Designing a nanobody against EthD

The target was EthD, a bacterial protein associated with the degradation of ethyl tert-butyl ether. The site lay where its helices meet neighbouring strands, on a surface that mixes nonpolar side chains with polar and charged ones.

The target sequence: MAGAKIVVLYPRPKDIEAFDRIYHDEHVPMVGEKMSHKTKVVISKVVASPQGEPPFHLVVELYYKSMADLQASAGSAGGKETVDHAHEISTGGAPIFLITEEETLTF

The starting nanobody: QVQLQESGGGLVQAGGSLRLSCAASGNISGIQLMGWYRQAPGKEREFVAAILGNGQQSYADSVKGRFTISRDNAKNTVYLQMNSLKPEDTAVYYCASFFYDYWGQGTQVTVSS

Folding the sequences together gives this model.
Amino acid sequence: MAGAKIVVLYPRPKDIEAFDRIYHDEHVPMVGEKMSHKTKVVISKVVASPQGEPPFHLVVELYYKSMADLQASAGSAGGKETVDHAHEISTGGAPIFLITEEETLTF
Amino acid sequence: QVQLQESGGGLVQAGGSLRLSCAASGNISGIQLMGWYRQAPGKEREFVAAILGNGQQSYADSVKGRFTISRDNAKNTVYLQMNSLKPEDTAVYYCASFFYDYWGQGTQVTVSS
């Protein structure tokens, strides 16, 4: 069963506390309401990189059960609103969107 | 920066076929997600099919096995081959680029019983 994800990478903002507040207070409720068909959202703050200063502050993964559900969500009016807001709040530079298919290995 | 124009719509009998084209002005090679949506009168716009930059395709369940999306980057064109058309496929069909808000004007497809 192949799942699909939208991965959003937010560059490091100048004011991390302000970004985190806006993300949680405004963007998270919008994702909850406007991104249809999602099954899970994982929000990961980047804390370190062995290569030096991390290029991203926040990594967000929106899970979908299929690529079709992902495309229906992303192309909806709510998807457009959510993407526009992501650009608006990402004061450290334009967010990067990746579309992925996943393979899970269990150990 | 990119303009999309759909063509190929029309009136067709149930069971028939149509091929929609979406011509882009500008360079679409950097746009990795292209697709087709449709909207019937009084209904919300719905996803039909999408093609990724690497050629991977996805389809709404209602059109799987009947519709095929393809992309010709040299011609800046995305196609939707629609076979075994049904009256419920009647809608205005829009070509779109996800995440960048490029949409065409739409082309009407009408499927008569």

Residues are numbered sequentially along each chain, without an antibody numbering scheme. All structures and binding outcomes here were computational predictions, and none was measured.

At the start, the binder's framework residues Tyr37 and Phe47 lay against the helical stretch from target Ala68 to Gly75, with Tyr37 hydrogen-bonded to the backbone of Gln71. The binding loops, CDR1, CDR2 and CDR3, supplied the other contacts. A script chose the substitutions, and each candidate was built on and compared with the reference, meaning the best design up to that point.

Candidate 1. Phe99Trp enlarged a CDR3 residue that rested on a nonpolar patch formed by target Ile6, Ala74, Val83, Phe97 and Ile99. The candidate ranked about the same, so the starting design remained the reference. Tryptophan kept most of those contacts but lost target Ile99. The patch apparently had room for a larger ring without gaining anything from it.

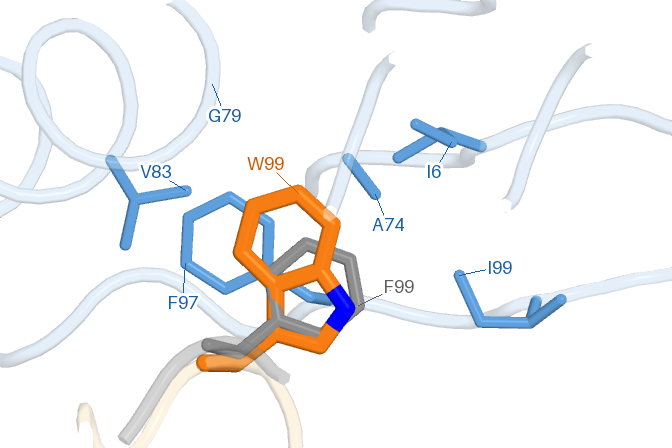
Phe99Trp is shown with the old side chain in gray, the new one in orange, and target residues including Ile6, Val83, Phe97 and Ile99 in blue. These views use one predicted model apiece and draw its polar contacts as dashes; the text follows the consensus of the predictions, so the two can differ.

Candidate 2. Asp101Arg reversed the charge of a CDR3 residue that had no steady contact with the target. It was predicted to bind better and became the reference. The arginine formed a salt bridge with target Asp84, hydrogen-bonded to His87, and lay against Val83 and His87. Its length and positive charge probably suited a helix that offered both a carboxylate and some nonpolar surface. Nearby, binder Tyr100 gained a hydrogen bond to target Gln71 and binder Trp103 met Gly75, while binder Phe98 left Gln71.

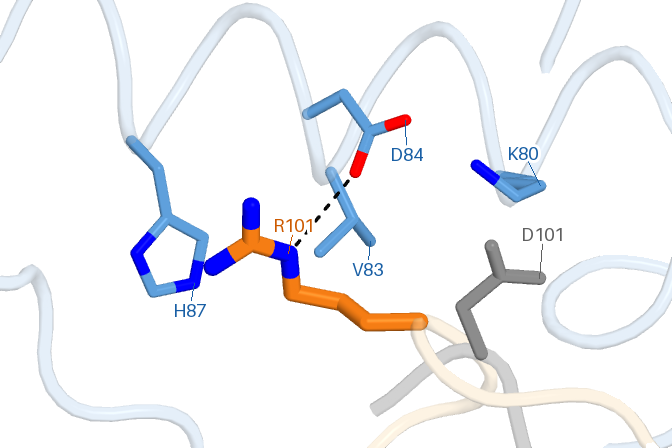
Asp101Arg is shown with target Lys80, Val83, Asp84 and His87.

Candidate 3. Leu33Tyr placed an aromatic ring in CDR1, where the leucine only grazed target Gln71 and Ile99. The predicted effect was negative, and the leucine stayed. Tyrosine pressed against both residues and hydrogen-bonded to Gln71, but binder Ser58 lost its contact with target Met67. The larger side chain may have nudged the binder out of place, costing more than the added contacts returned.

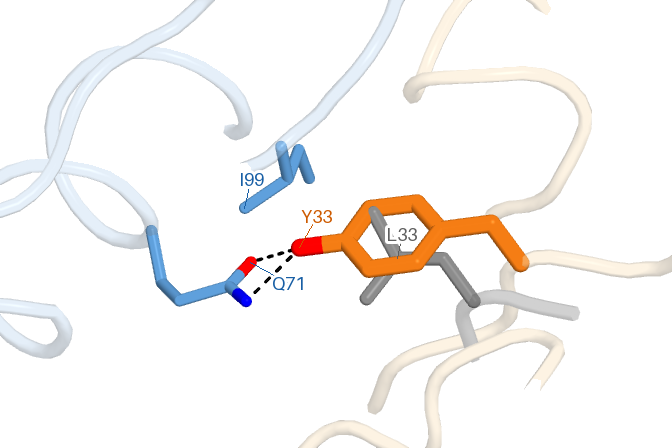
Leu33Tyr is shown with target Gln71 and Ile99.

Candidate 4. Arg101Gly removed the CDR3 side chain that paired with target Asp84 and touched Val83 and His87. This was predicted to weaken binding greatly, and arginine was kept. The complex could no longer be modelled with confidence. Lost contacts were probably only part of the cause, since the original aspartate had made no steady ones either. Glycine may also have left the loop too flexible.

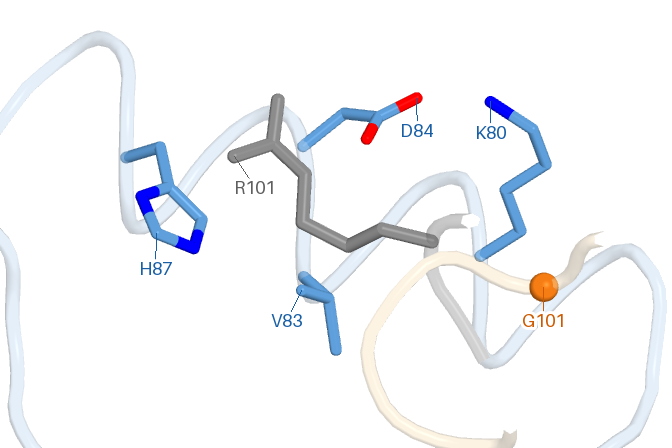
Arg101Gly is shown with target Lys80, Val83, Asp84 and His87.

Candidate 5. Phe98Pro changed a CDR3 residue that by then had no lasting hold on the target. The candidate ranked better and took over as the reference. Proline sat against target Ala74 and Gly75, while binder Tyr100 gave up its contacts with those residues and its hydrogen bond to Gln71. Alanine and glycine leave a helix surface low and open, which may have suited a compact ring. Proline also restricts the backbone and could have steadied the rearranged loop.

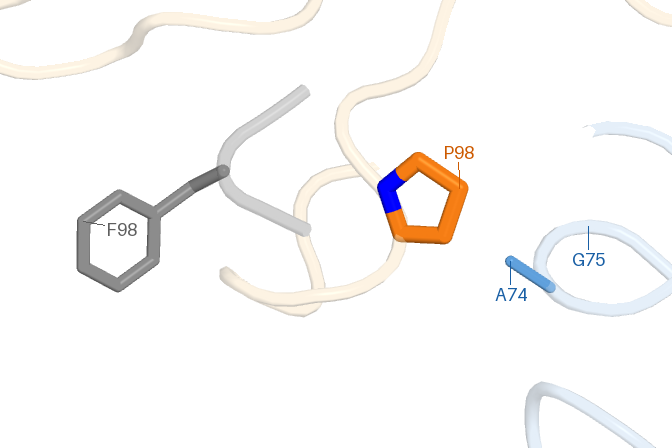
Phe98Pro is shown with target Ala74 and Gly75, with the old binder laid onto the new pose.

Candidate 6. Tyr59Trp exchanged one aromatic residue for another in CDR2, at a position that just brushed target Ala68. Predicted binding was essentially unchanged, and the reference stood. Tryptophan made the same glancing contact, suggesting that this position lay too far toward the edge for ring size to matter.

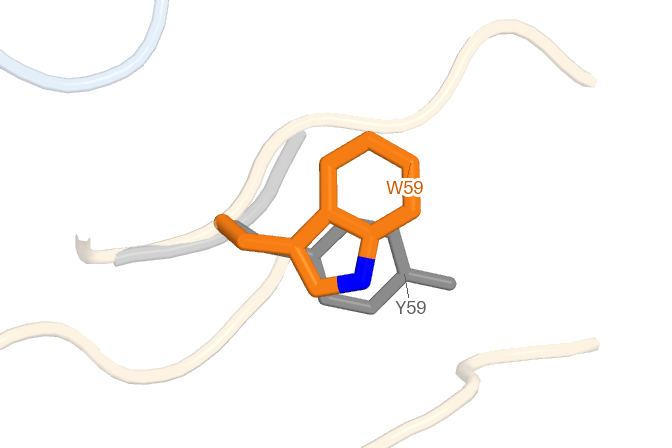
Tyr59Trp is shown alone, with no target residue close enough to be drawn.

Candidate 7. Leu33Gly in CDR1 and Ala50Leu in CDR2 came together, shrinking one side chain and enlarging another. Both old residues touched target Gln71 in the reference. The pair was predicted to bind far worse, and neither substitution was carried forward. No reliable binding arrangement emerged. Leucine might have crowded Gln71, or glycine might have removed support, and this candidate alone could not distinguish the two.

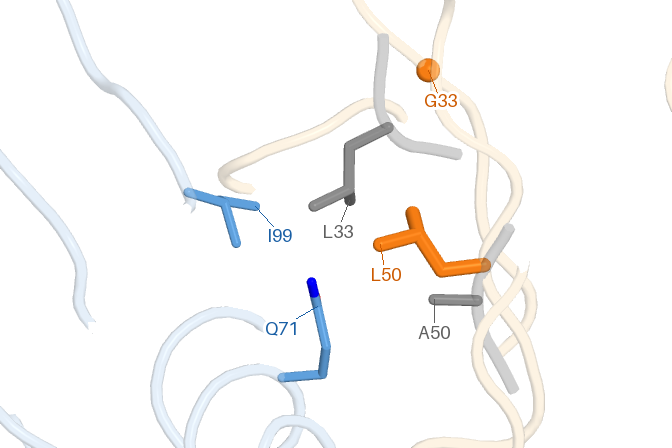
Ala50Leu and Leu33Gly are shown with target Gln71 and Ile99.

Candidate 8. Ala50Lys put a long, positively charged side chain in CDR2 where a methyl group had met target Gln71. It ranked far worse, so alanine remained. The prediction did not settle on a trustworthy complex. A likely explanation was that this position faced the helix too closely to accept a large residue, especially one whose charge would have to be buried. A shortage of space would also fit the result with Leu50.

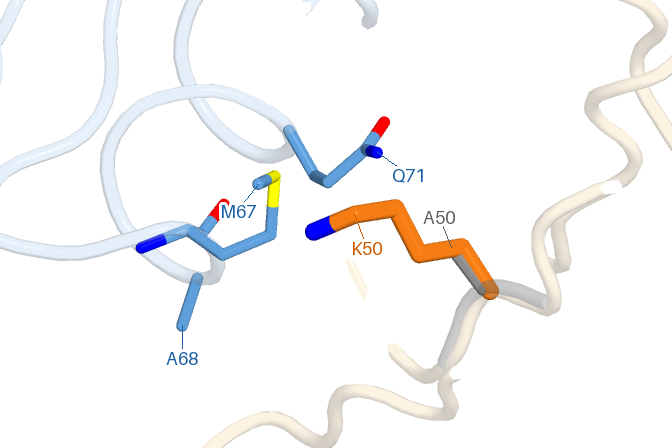
Ala50Lys is shown with target Met67, Ala68 and Gln71, with the variant laid onto the earlier design's pose.

Candidate 9. Phe99Ile replaced the CDR3 ring lying on target Ile6, Ala74, Val83, Phe97 and Ile99 with a branched aliphatic side chain. The predicted effect was neutral, and phenylalanine stayed. The new isoleucine reached only target Phe97 and Ile99, while binder Arg101 regained a hydrogen bond to target His87. Aromatic character therefore seemed unnecessary here, and the hydrogen bond may have offset the smaller footprint.

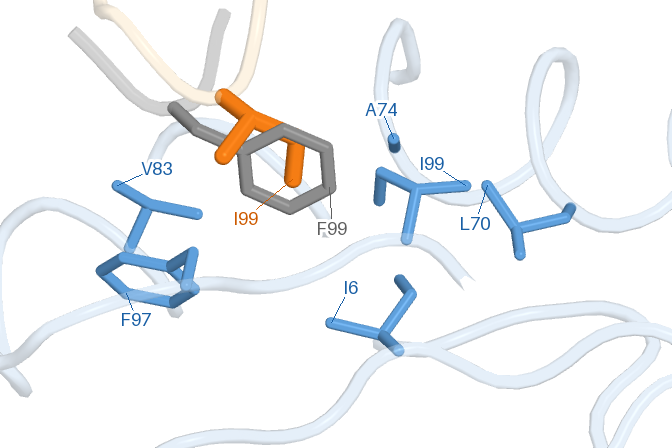
Phe99Ile is shown with target Ile6, Leu70, Ala74, Val83, Phe97 and Ile99.

Candidate 10. Gln56Glu gave a negative charge to a CDR2 residue that hydrogen-bonded to target Glu101. It ranked level with the reference and was not adopted. The hydrogen bond gave way to a close approach between like charges, which would ordinarily be unfavorable. The contacts did not explain the absence of a penalty, although surrounding water could have softened the repulsion.

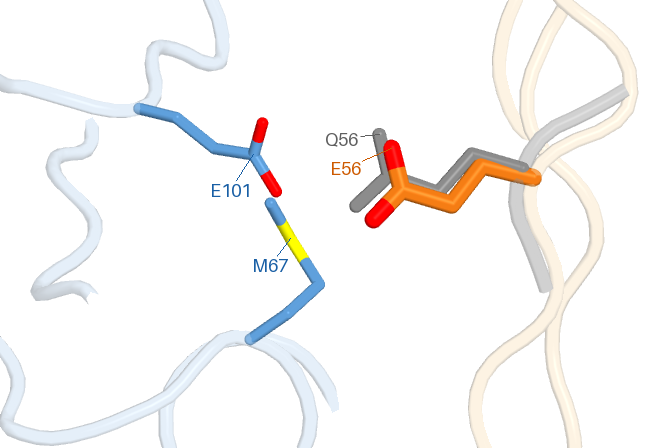
Gln56Glu is shown with target Met67 and Glu101.

Candidate 11. Arg101Asn put a short, neutral amide in place of the CDR3 arginine, which lay along target Val83, Asp84 and His87 and formed a salt bridge with Asp84. The candidate was predicted to bind worse, leaving the reference intact. Asparagine hydrogen-bonded to Asp84 but supplied neither the charge pairing nor the packing. A polar link alone seemed to recover only part of what arginine offered.

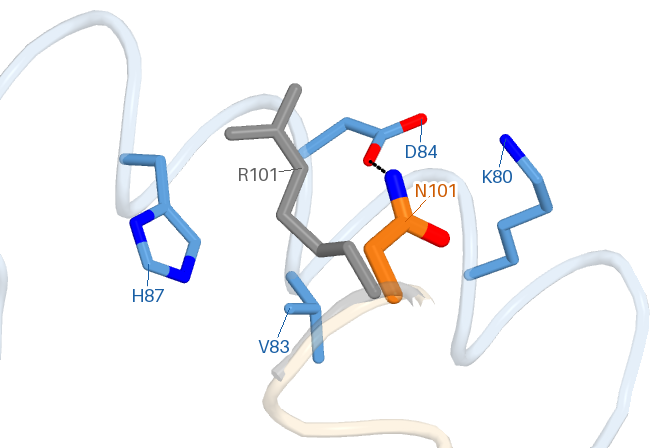
Arg101Asn is shown with target Lys80, Val83, Asp84 and His87.

Candidate 12. Pro98Asp introduced a carboxylate in CDR3 where the proline ring met target Ala74 and Gly75. This was predicted to weaken binding, and proline was retained. Aspartate found no stable partner, and binder Phe99 lost touch with target Ala74. Binder Tyr100 returned to target Gln71, Ala74 and Gly75, much as when position 98 held phenylalanine. That return supported the idea that proline held the loop in a more favorable arrangement.

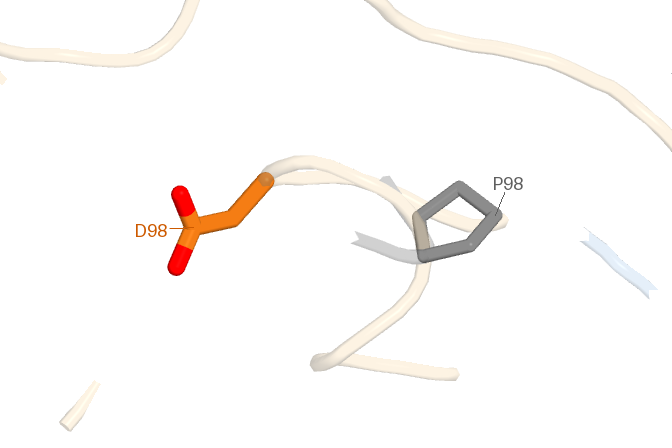
Pro98Asp is shown with the old binder laid onto the new pose and no target residue near enough to be drawn.

Candidate 13. Phe99Asn brought a small polar group to the CDR3 position covering target Ile6, Ala74, Val83, Phe97 and Ile99. The predicted effect was strongly negative, and the substitution was discarded. The binder's placement became too uncertain to assign contacts. An amide would have shed water to enter this patch and found no side chain to hydrogen-bond with, a plausible reason why it fared so differently from tryptophan and isoleucine.

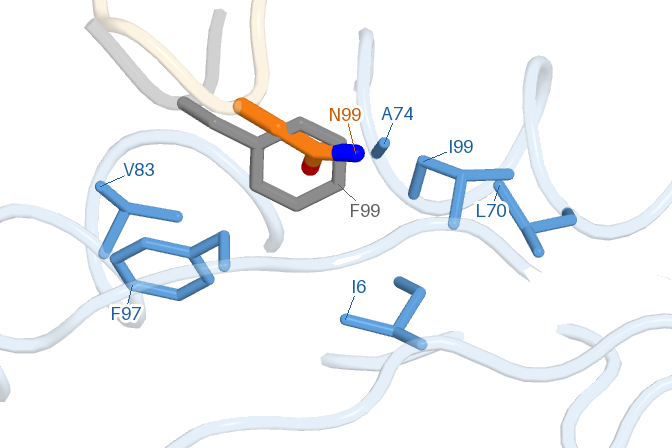
Phe99Asn is shown with target Ile6, Leu70, Ala74, Val83, Phe97 and Ile99.

Candidate 14. Phe99Pro placed a second proline beside binder Pro98, replacing the ring that spanned the same nonpolar patch. It ranked far below the reference, which was kept. Proline made only faint contact with target Val83 and Phe97. Being nonpolar was apparently not enough: a side chain tied back to its own backbone had little reach, and consecutive prolines may have distorted CDR3.

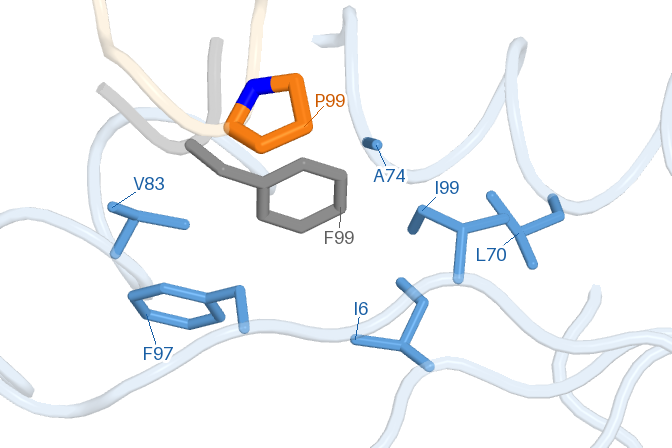
Phe99Pro is shown with target Ile6, Leu70, Ala74, Val83, Phe97 and Ile99.

Candidate 15. Ser58Leu enlarged a small polar CDR2 residue that touched target Met67. The candidate was predicted to bind worse, so serine stayed. Leucine still met Met67, seemingly a good nonpolar match, but binder Phe47 lost target Ala68 and binder Gln56 lost its hydrogen bond to target Glu101. The added bulk may have pushed this side of the interface apart.

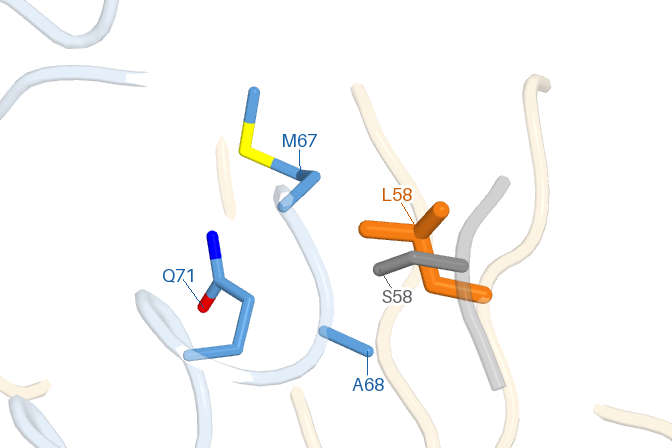
Ser58Leu is shown with target Met67, Ala68 and Gln71.

Candidate 16. Leu52Tyr in CDR2 was combined with Phe99Leu in CDR3. Binder Leu52 had only skimmed target Gln71, whereas binder Phe99 covered target Ile6, Ala74, Val83, Phe97 and Ile99. Together they were predicted to strengthen binding, and both entered the new reference. Tyr52 lay against target Met67 and Gln71 and hydrogen-bonded to Gln71, while Leu99 kept the old patch except for Val83. Binder Tyr37 gained a hydrogen bond to Gln71, and binder Ser58 left Met67. Closer engagement of Gln71, with the patch still covered, could explain the gain, but neither substitution was tested alone.

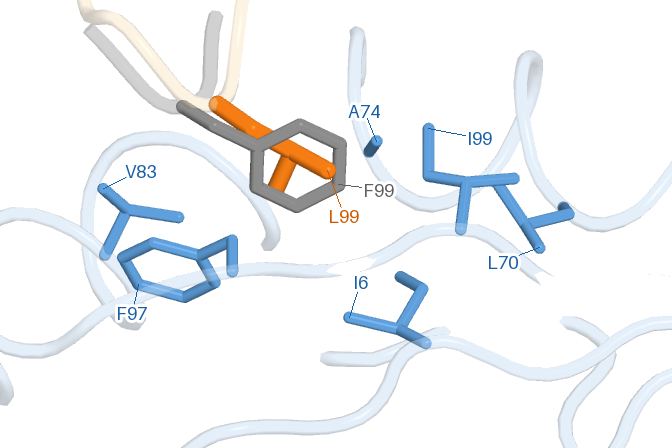
Phe99Leu is shown with target Ile6, Leu70, Ala74, Val83, Phe97 and Ile99.

Candidate 17. Leu99Val shortened the CDR3 side chain that reached target Ile6, Ala74, Phe97 and Ile99. It ranked worse, and leucine was kept. Valine held on to target Phe97 and Ile99 but fell short of Ile6 and Ala74. Isoleucine had made the same reduced contacts without a penalty in an earlier background, so those losses were not a full explanation. Valine's smaller volume may have left the patch less well filled.

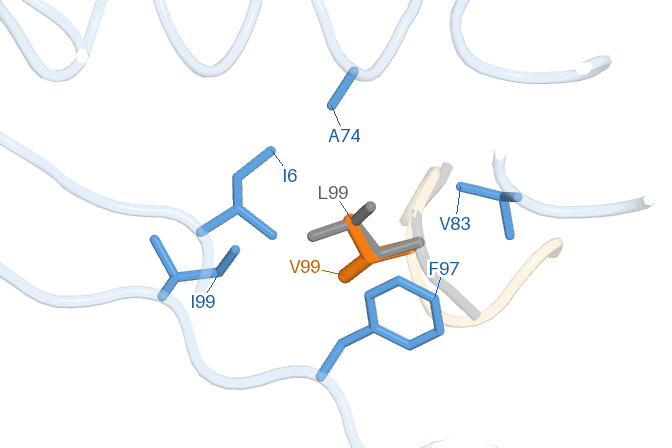
Leu99Val is shown with target Ile6, Ala74, Val83, Phe97 and Ile99.

Candidate 18. Leu33Gly, this time alone, removed a CDR1 side chain that rested against target Gln71 and Ile99. The predicted effect was positive, and the candidate became the reference. Glycine made no steady contact itself, but binder Tyr52 now also reached target Ile99. Removing leucine may have made room for that ring, consistent with the poor showing of the bulkier Tyr33. The result also pointed toward Ala50Leu as the problem in candidate 7, although the backgrounds differed.

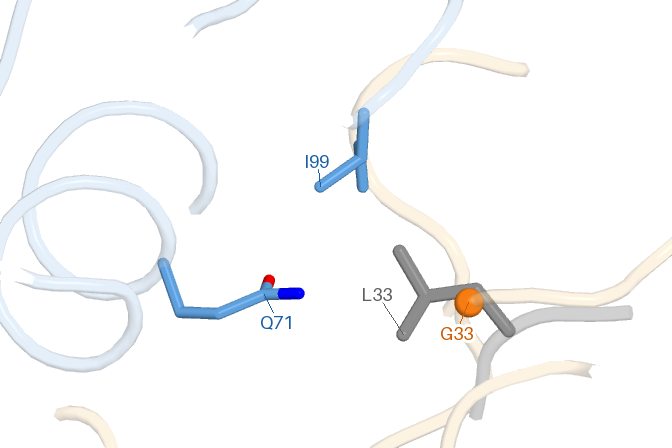
Leu33Gly is shown with target Gln71 and Ile99.

The best design overall was candidate 18, which carried Leu33Gly, Leu52Tyr, Phe98Pro, Phe99Leu and Asp101Arg. It was predicted to bind far better than the starting nanobody, and its interface was modelled with confidence.

Its sequence: QVQLQESGGGLVQAGGSLRLSCAASGNISGIQGMGWYRQAPGKEREFVAAIYGNGQQSYADSVKGRFTISRDNAKNTVYLQMNSLKPEDTAVYYCASPLYRYWGQGTQVTVSS

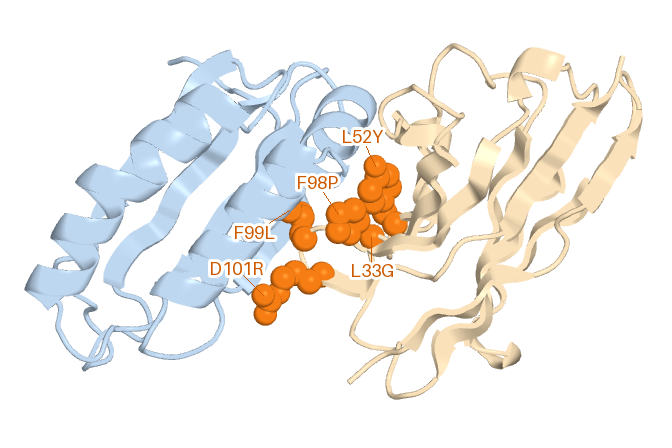
The whole final complex is shown with the target in pale blue, the binder in pale orange, and the side chains that differ from the start as orange spheres.

For this target, the predictions favored a binder whose CDR3 matched adjoining surfaces with different side chains. Position 98 did best with a compact proline against target Ala74 and Gly75. Position 99 called for a sizeable hydrophobic residue over the patch around target Phe97 and Ile99: leucine served in the final design, and phenylalanine, tryptophan and isoleucine ranked alike earlier. Position 101 did best with arginine, long enough to lie along target Val83 and His87 and charged to pair with Asp84.

Around target Gln71, the predictions favored a small alanine at binder position 50 and, with tyrosine at 52, glycine at 33. Tyr52 offered both packing and a hydrogen bond, though its separate contribution was not established. Binder Tyr37, Phe47 and Trp103 lay against the helices and Tyr100 against target Phe97, but none was varied. The substitutions at binder positions 56 and 59 made little difference.

The predictions argued against added bulk at binder positions 33, 50 and 58, aspartate at 98, asparagine, proline or valine at 99, and short replacements for Arg101. They favored side chains that fitted the available space and left their neighbours room, even when that meant giving up a contact.